User: How does a small helical binder grip a surface where greasy strands lie beside charged side chains and exposed backbone? The target is a PepSY domain-containing protein from Dehalococcoidia.

Target sequence: MATAYDMGQEVLIKTVSEKGLSVREAAIRPYSGHTGMISDYHWIEPPSGQIFYLYTVRIGDTSKEIVLYEDEIEAVY

Starting binder: NKLVLSDAEIQERAAAFMKRYYKEIEGLAEEASSRREFLRNVQDLVFDVESSILSRKSVPKLMAVVVEGAEKVYDRVQRRLAQ

Folding the sequences together gives this model.
């Protein structure tokens, strides 16, 4: 199994899309532009084979962790 | 503080979720521009309903089982719209 991000990797949380109406998207919006560290991951493979990767990200120097899709984060260079 | 569910409990909860949210899932299938968008929206619905109750480990497992059932709903809706 290959993922785009490694355990312990620092990532940047992207700006929440214009569709920030869901409860989940509203909950992650305050963290847009923040960095965090990948502490866990999971994947979901529906029968059609549309794989979704979900990452648990620990925010900055806090104990706060949130769950984000692969397309909601990016690498920090 | 949040619940961690066994595999059997996940199956039961997913069945209940599908029954309770069937109409919402149909609406998502009708409105989605793609299968991936539909599946993402169903997963977000599971998160919205369950994330305050279930552990971070259990929510993705529940999503996985719910999307199995939801894809059947998607296929049925898409066949209906194609007529």
């Amino acid at each position: 199994m290959a993922t785009a991000y490694d355990m312990g990797q620092e990532v940047l949380i992207k700006t929440v899309s214009e569709k920030g109406l869901s409860v989940r998207e509203a909950a992650i919006r305050p963290y847009s532009g923040h960095t965090g560290m990948i502490s866990d991951y999971h994947w979901i493979e529906p029968p059609s084979g549309q794989i979704f990767y979900l990452y648990t990200v620990r925010i900055g120097d806090t104990s706060k962790e949130i769950v984000l899709y692969e397309d909601e984060i990016e690498a920090v260079y | 503080n949040k619940l961690v569910l066994s595999d059997a409990e996940i199956q039961e909860r997913a069945a209940a979720f599908m029954k309770r949210y069937y109409k919402e899932i149909e609406g998502l299938a009708e409105e989605a521009s793609s299968r991936r968008e539909f599946l993402r929206n169903v997963q977000d619905l599971v998160f919205d309903v369950e994330s305050s109750i279930l552990s971070r480990k259990s929510v993705p497992k529940l999503m996985a089982v719910v999307v199995e059932g939801a894809e059947k709903v998607y296929d049925r809706v898409q066949r209906r719209l194609a007529q």

Expert: It has to cover nonpolar patches while leaving polar groups with partners or water. Here the binder's second and third helices face target I44, F52, L54 and Y69, with charges such as R24, D71 and E72 nearby. All structures and outcomes here are computed, with each effect coming from a comparison of modelled interfaces rather than a measurement. Each trial is judged against the parent, the best design so far.

User: The first trial is Q43->L. Binder Q43, in helix 2, touches target I44 and F52 and hydrogen-bonds to Y69. What happens?

Expert: Predicted binding is stronger, and this becomes the parent. Leucine gives up the hydrogen bond but lies against all three residues, probably suiting their nonpolar surfaces better than an amide. Binder F47 also reaches target V67, and binder M63 reaches target L54.

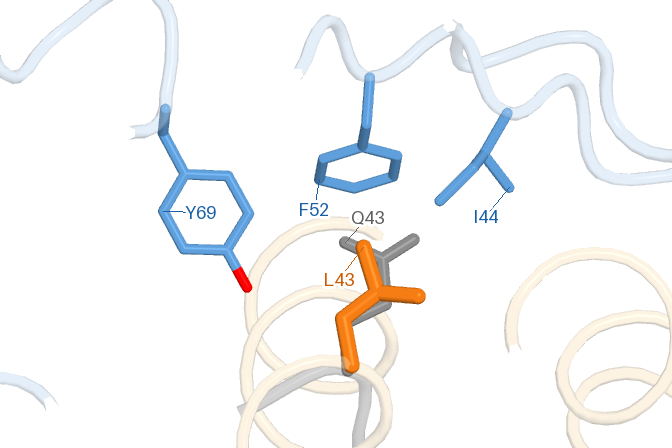
Q43->L beside target I44, F52 and Y69, with the old side chain gray, the new one orange and target residues blue. Only one of the repeated predictions is pictured each time, with dashes for its possible hydrogen bonds; the text follows the consensus of the predictions, so the two can differ.

User: What about E24->R? Binder E24 sits in helix 1, with no lasting target contact.

Expert: The prediction is essentially unchanged, so the parent stays. Arginine finds no partner either, which likely explains why reversing the charge matters so little.

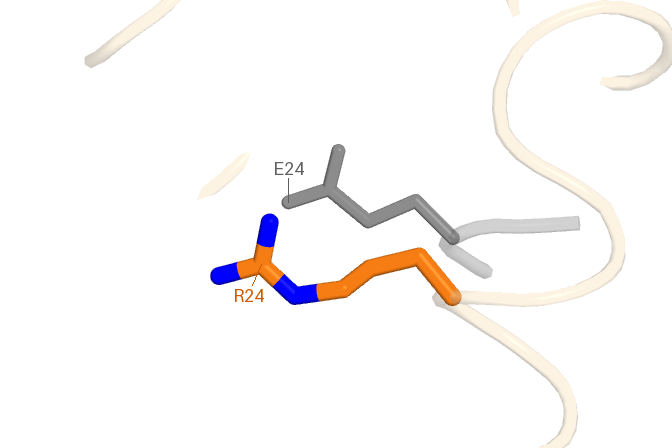
E24->R, with no target residue near enough to draw.

User: And L43->V, where the binder's leucine meets target I44, F52 and Y69?

Expert: It comes out far behind in the prediction. Valine keeps I44 and Y69 but loses F52, and binder D48 loses its hydrogen bond to the target R24 backbone. Valine is probably too short, and its branching is also less comfortable in a helix.

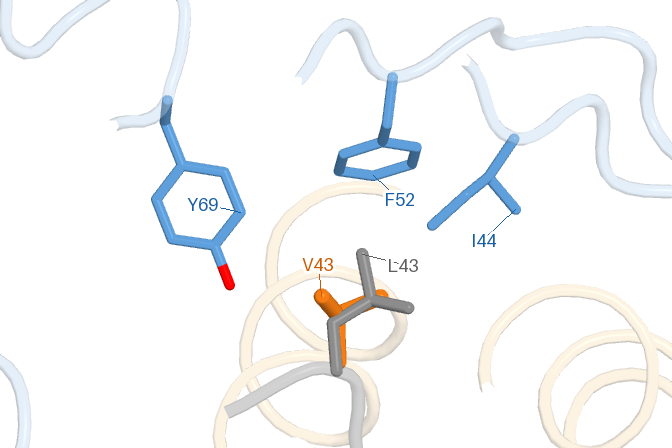
L43->V with target I44, F52 and Y69.

User: How does P60->T fare? This binder proline in helix 3 rests against target H42.

Expert: Predicted binding holds about level, and proline stays. Threonine keeps the H42 contact, while binder D48 gains a hydrogen bond to the target V23 backbone. The proline ring seems dispensable.

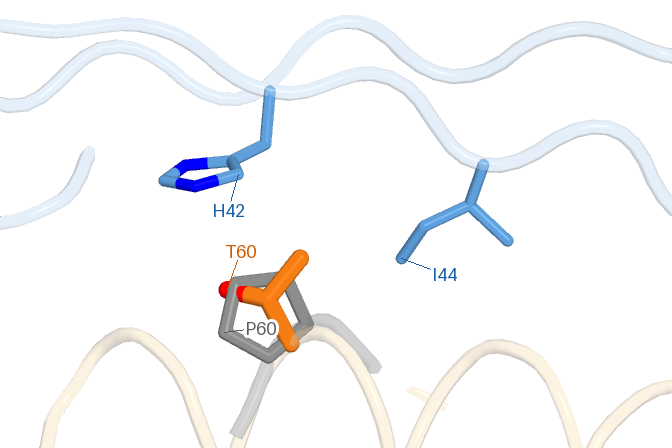
P60->T near target H42 and I44.

User: What does L43->K do to the binder leucine nestled among target I44, F52 and Y69?

Expert: The variant is much less likely to bind, by the model. No reliable placement emerges, so its contacts are unknown. Burying a charge among those side chains would plausibly be costly.

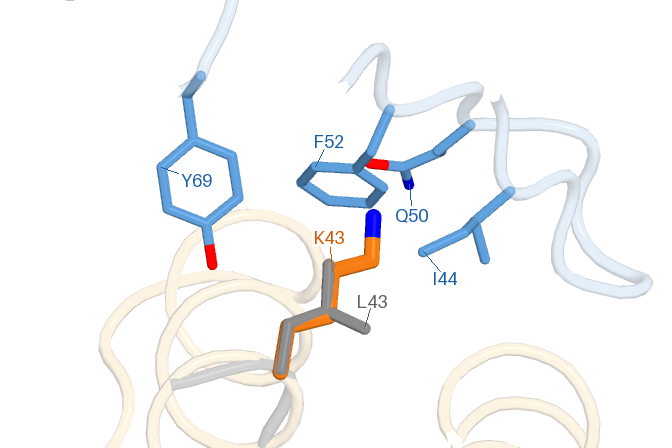
L43->K laid onto the parent's pose, with target I44, Q50, F52 and Y69.

User: Next is E71->Q in helix 3. Binder E71 touches target P46 and S48, hydrogen-bonding to the serine's side chain and backbone.

Expert: This is expected to reduce affinity, so glutamate stays. Glutamine touches only target P47, and the S48 bonds disappear. A carboxylate is probably the better acceptor for this loop's hydroxyl and backbone NH.

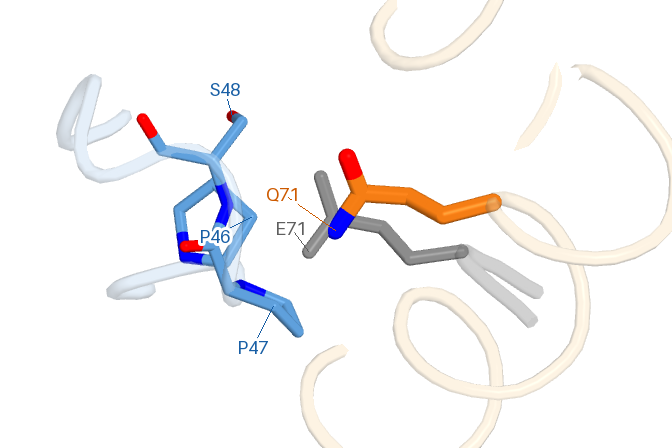
E71->Q at the target loop of P46, P47 and S48.

User: And L43->R, again replacing the binder's contact with target I44, F52 and Y69?

Expert: Predicted binding is far weaker, and leucine remains. The model cannot settle on a bound arrangement. As with lysine, a long, charged side chain likely fits this nonpolar patch poorly.

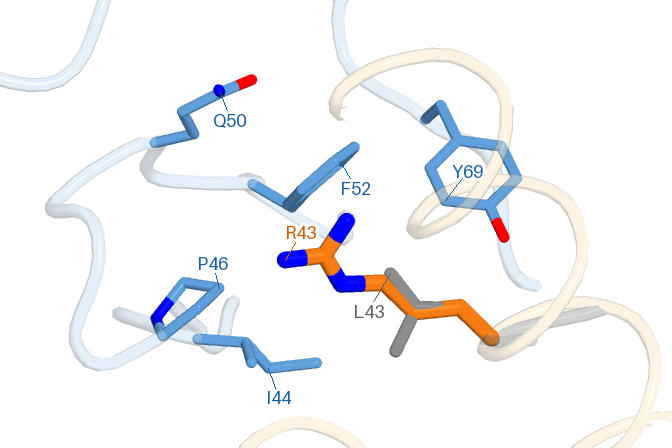
L43->R laid onto the parent's pose, with target I44, P46, Q50, F52 and Y69.

User: What about D48->E in helix 2? Binder D48 touches target V23 and hydrogen-bonds to the R24 backbone.

Expert: It comes out ahead in the prediction and joins L43 in the parent. Glutamate keeps V23 but drops the hydrogen bond. Binder D44 now touches target R24, binder F47 adds target L54 and Y69, and binder R40 no longer crowds the like charge of target R24. The longer side chain may let the helix seat better.

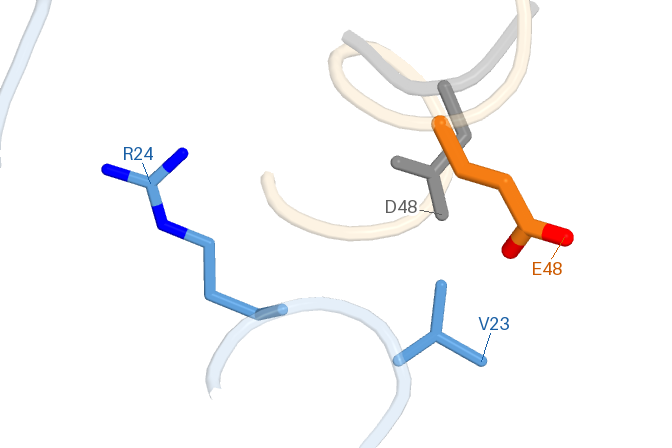
D48->E with target V23 and R24.

User: How about P60->Y? The binder's proline now touches target H42 and L54.

Expert: The model sees little difference, so the parent stands. Tyrosine meets the same residues, while a few contacts elsewhere lapse, including binder F47 with target L54. The extra bulk appears tolerated but unrewarded.

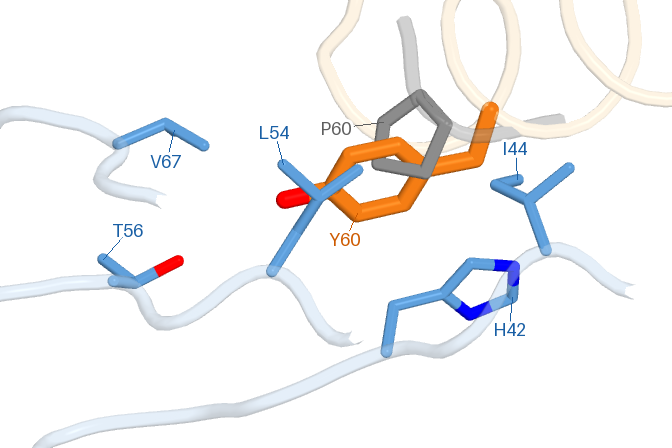
P60->Y among target H42, I44, L54, T56 and V67.

User: What follows from K57->M in helix 3, where binder K57 forms a salt bridge with target D40?

Expert: The substitution is computed to be strongly unfavorable, and lysine stays. Methionine makes no lasting contact, and binder F47, P60 and E71 each lose some packing, although binder D44 gains a salt bridge with target R24. The D40 pairing probably anchors this end of the helix.

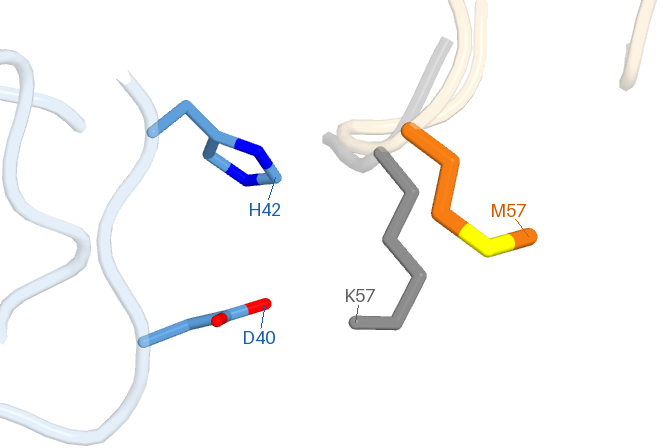
K57->M near target D40 and H42.

User: And L28->M? Binder L28, in helix 1, has no persistent contact with the target.

Expert: Expected affinity hardly moves, and leucine is kept. Methionine also stays clear of the target, so this looks like a mild swap outside the interface.

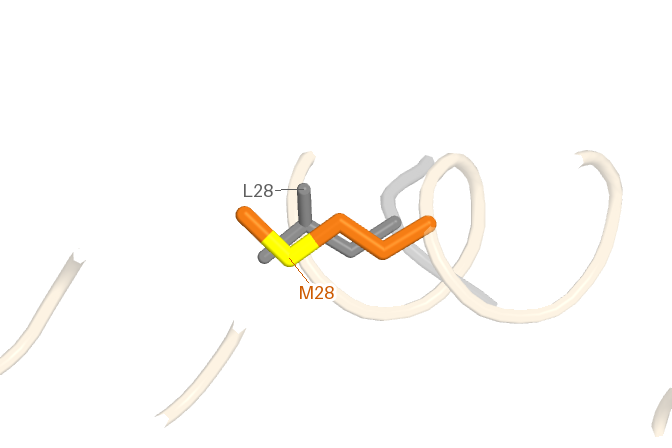
L28->M, with no target residue within drawing range.

User: Consider R56->N, in the loop before helix 3. Binder R56 lies against target E65 and V67 and forms a salt bridge with E65.

Expert: The variant is more likely to bind, by the model, so N56 enters the parent. Asparagine keeps target V67 and trades the salt bridge for a hydrogen bond to the E65 backbone, while binder F47 loses target L54. A short amide bonding to the strand may be worth more than a flexible, exposed ion pair.

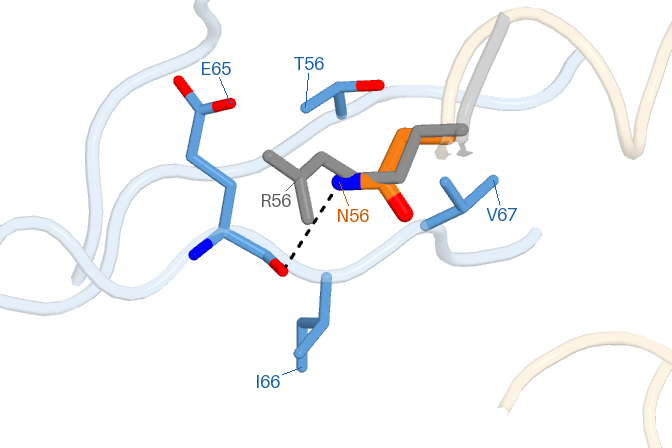
R56->N beside target T56, E65, I66 and V67.

User: What of E68->M in helix 3, where binder E68 touches target P47?

Expert: It draws level in the prediction and is not carried forward. Methionine touches the same proline, suggesting that this contact does not depend on charge.

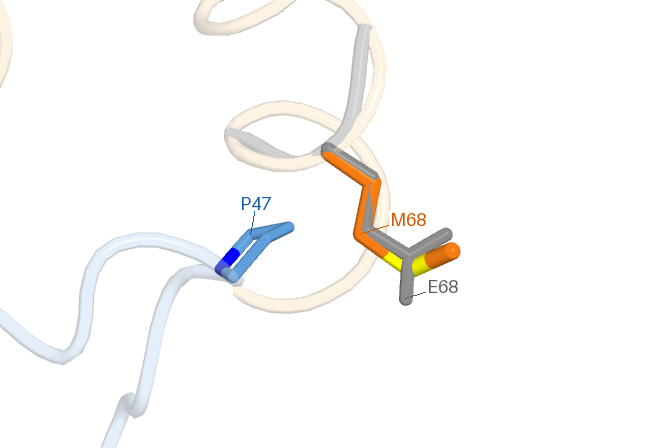
E68->M with target P47.

User: How does F47->Y do? Binder F47, in helix 2, rests against target R24, V67 and Y69.

Expert: Predicted binding is weaker, so phenylalanine stays. Tyrosine still touches target V67 and hydrogen-bonds to its backbone, but loses R24 and Y69. Binder P60 also leaves target L54, and binder V67 leaves target I44. Accommodating the hydroxyl may pull the ring from a better packed position.

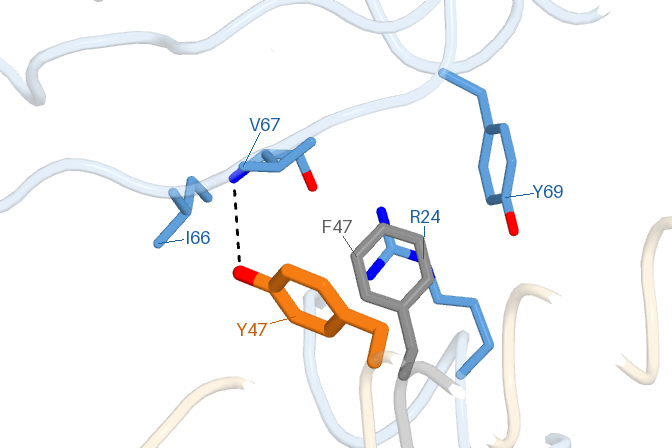
F47->Y with target R24, I66, V67 and Y69.

User: And L39->Y in helix 2, where binder L39 meets target P46, Q50 and F52?

Expert: The computed effect is about neutral, leaving the parent as it is. Tyrosine keeps P46 and F52, loses Q50, and hydrogen-bonds to target S48. Nearby contacts reshuffle, and gains and losses seem to cancel.

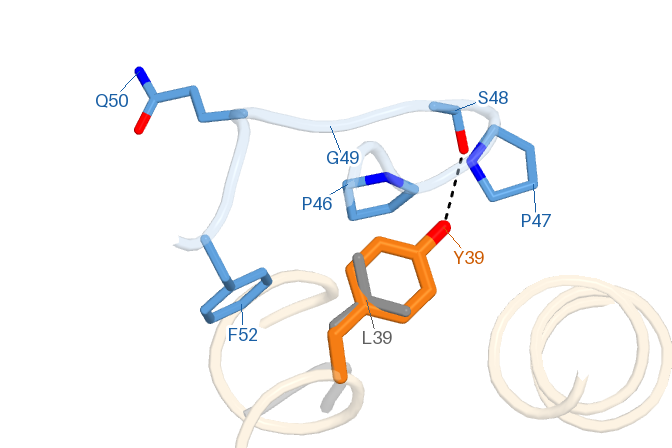
L39->Y beside target P46, P47, S48, Q50 and F52.

User: What happens with E48->D, now that N56 is present? Binder E48 touches target V23.

Expert: This is expected to reduce affinity sharply, so glutamate stays. Aspartate keeps V23 and regains the bond to the target R24 backbone, but binder D44 loses its packing against target R24, and binder V67 loses target I44. That agrees with the earlier preference for glutamate, though the contacts do not explain why the gap is larger here.

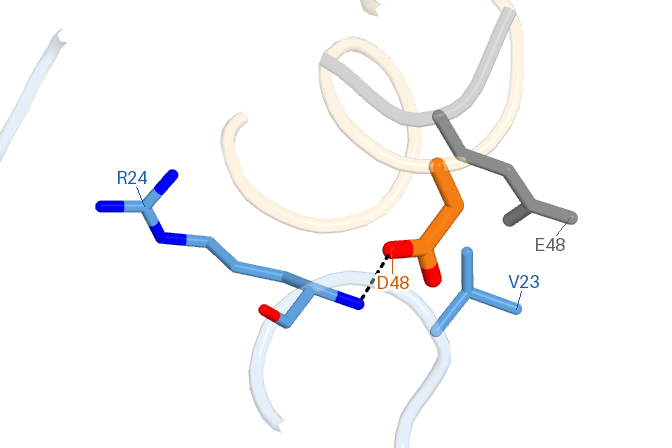
E48->D with target V23 and R24.

User: Which design is best overall?

Expert: The one carrying Q43->L + D48->E + R56->N. It comes out far ahead of the start in the prediction, with a confidently modelled interface.

Final binder: NKLVLSDAEIQERAAAFMKRYYKEIEGLAEEASSRREFLRNVLDLVFEVESSILSNKSVPKLMAVVVEGAEKVYDRVQRRLAQ

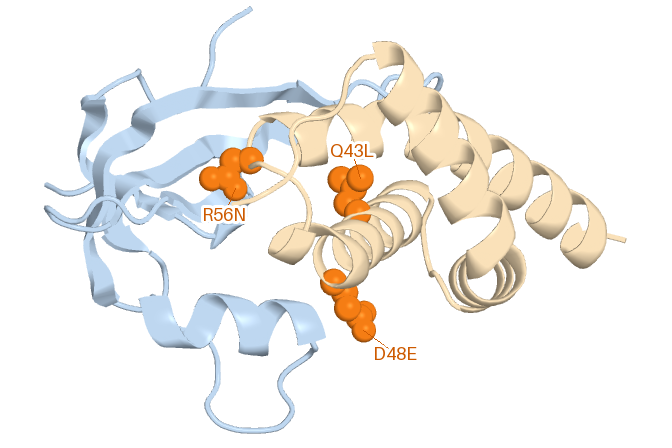
The final complex, with the target pale blue, the binder pale orange and side chains that differ from the start as orange spheres.

User: So what does this target want from a binder?

Expert: The predictions favor a nonpolar center: leucine at binder position 43, reaching target I44, F52 and Y69, and phenylalanine at 47, against target R24, V67 and Y69. Around it they favor specific polar partners: binder K57 for target D40, binder E71 for target S48, binder N56 for the target E65 backbone, and glutamate at binder position 48 beside target V23. Binder R36, R40 and D44 also make polar contacts, but no trial tests them. Binder positions 39, 60 and 68 tolerate the substitutions tried, as do 24 and 28 outside the interface.

The predictions argue against shortening binder L43 or making it positive, adding a hydroxyl to F47, shortening E48, or neutralizing K57 or E71. An extra hydrogen bond is not reliably favored, especially when it comes at the expense of packing.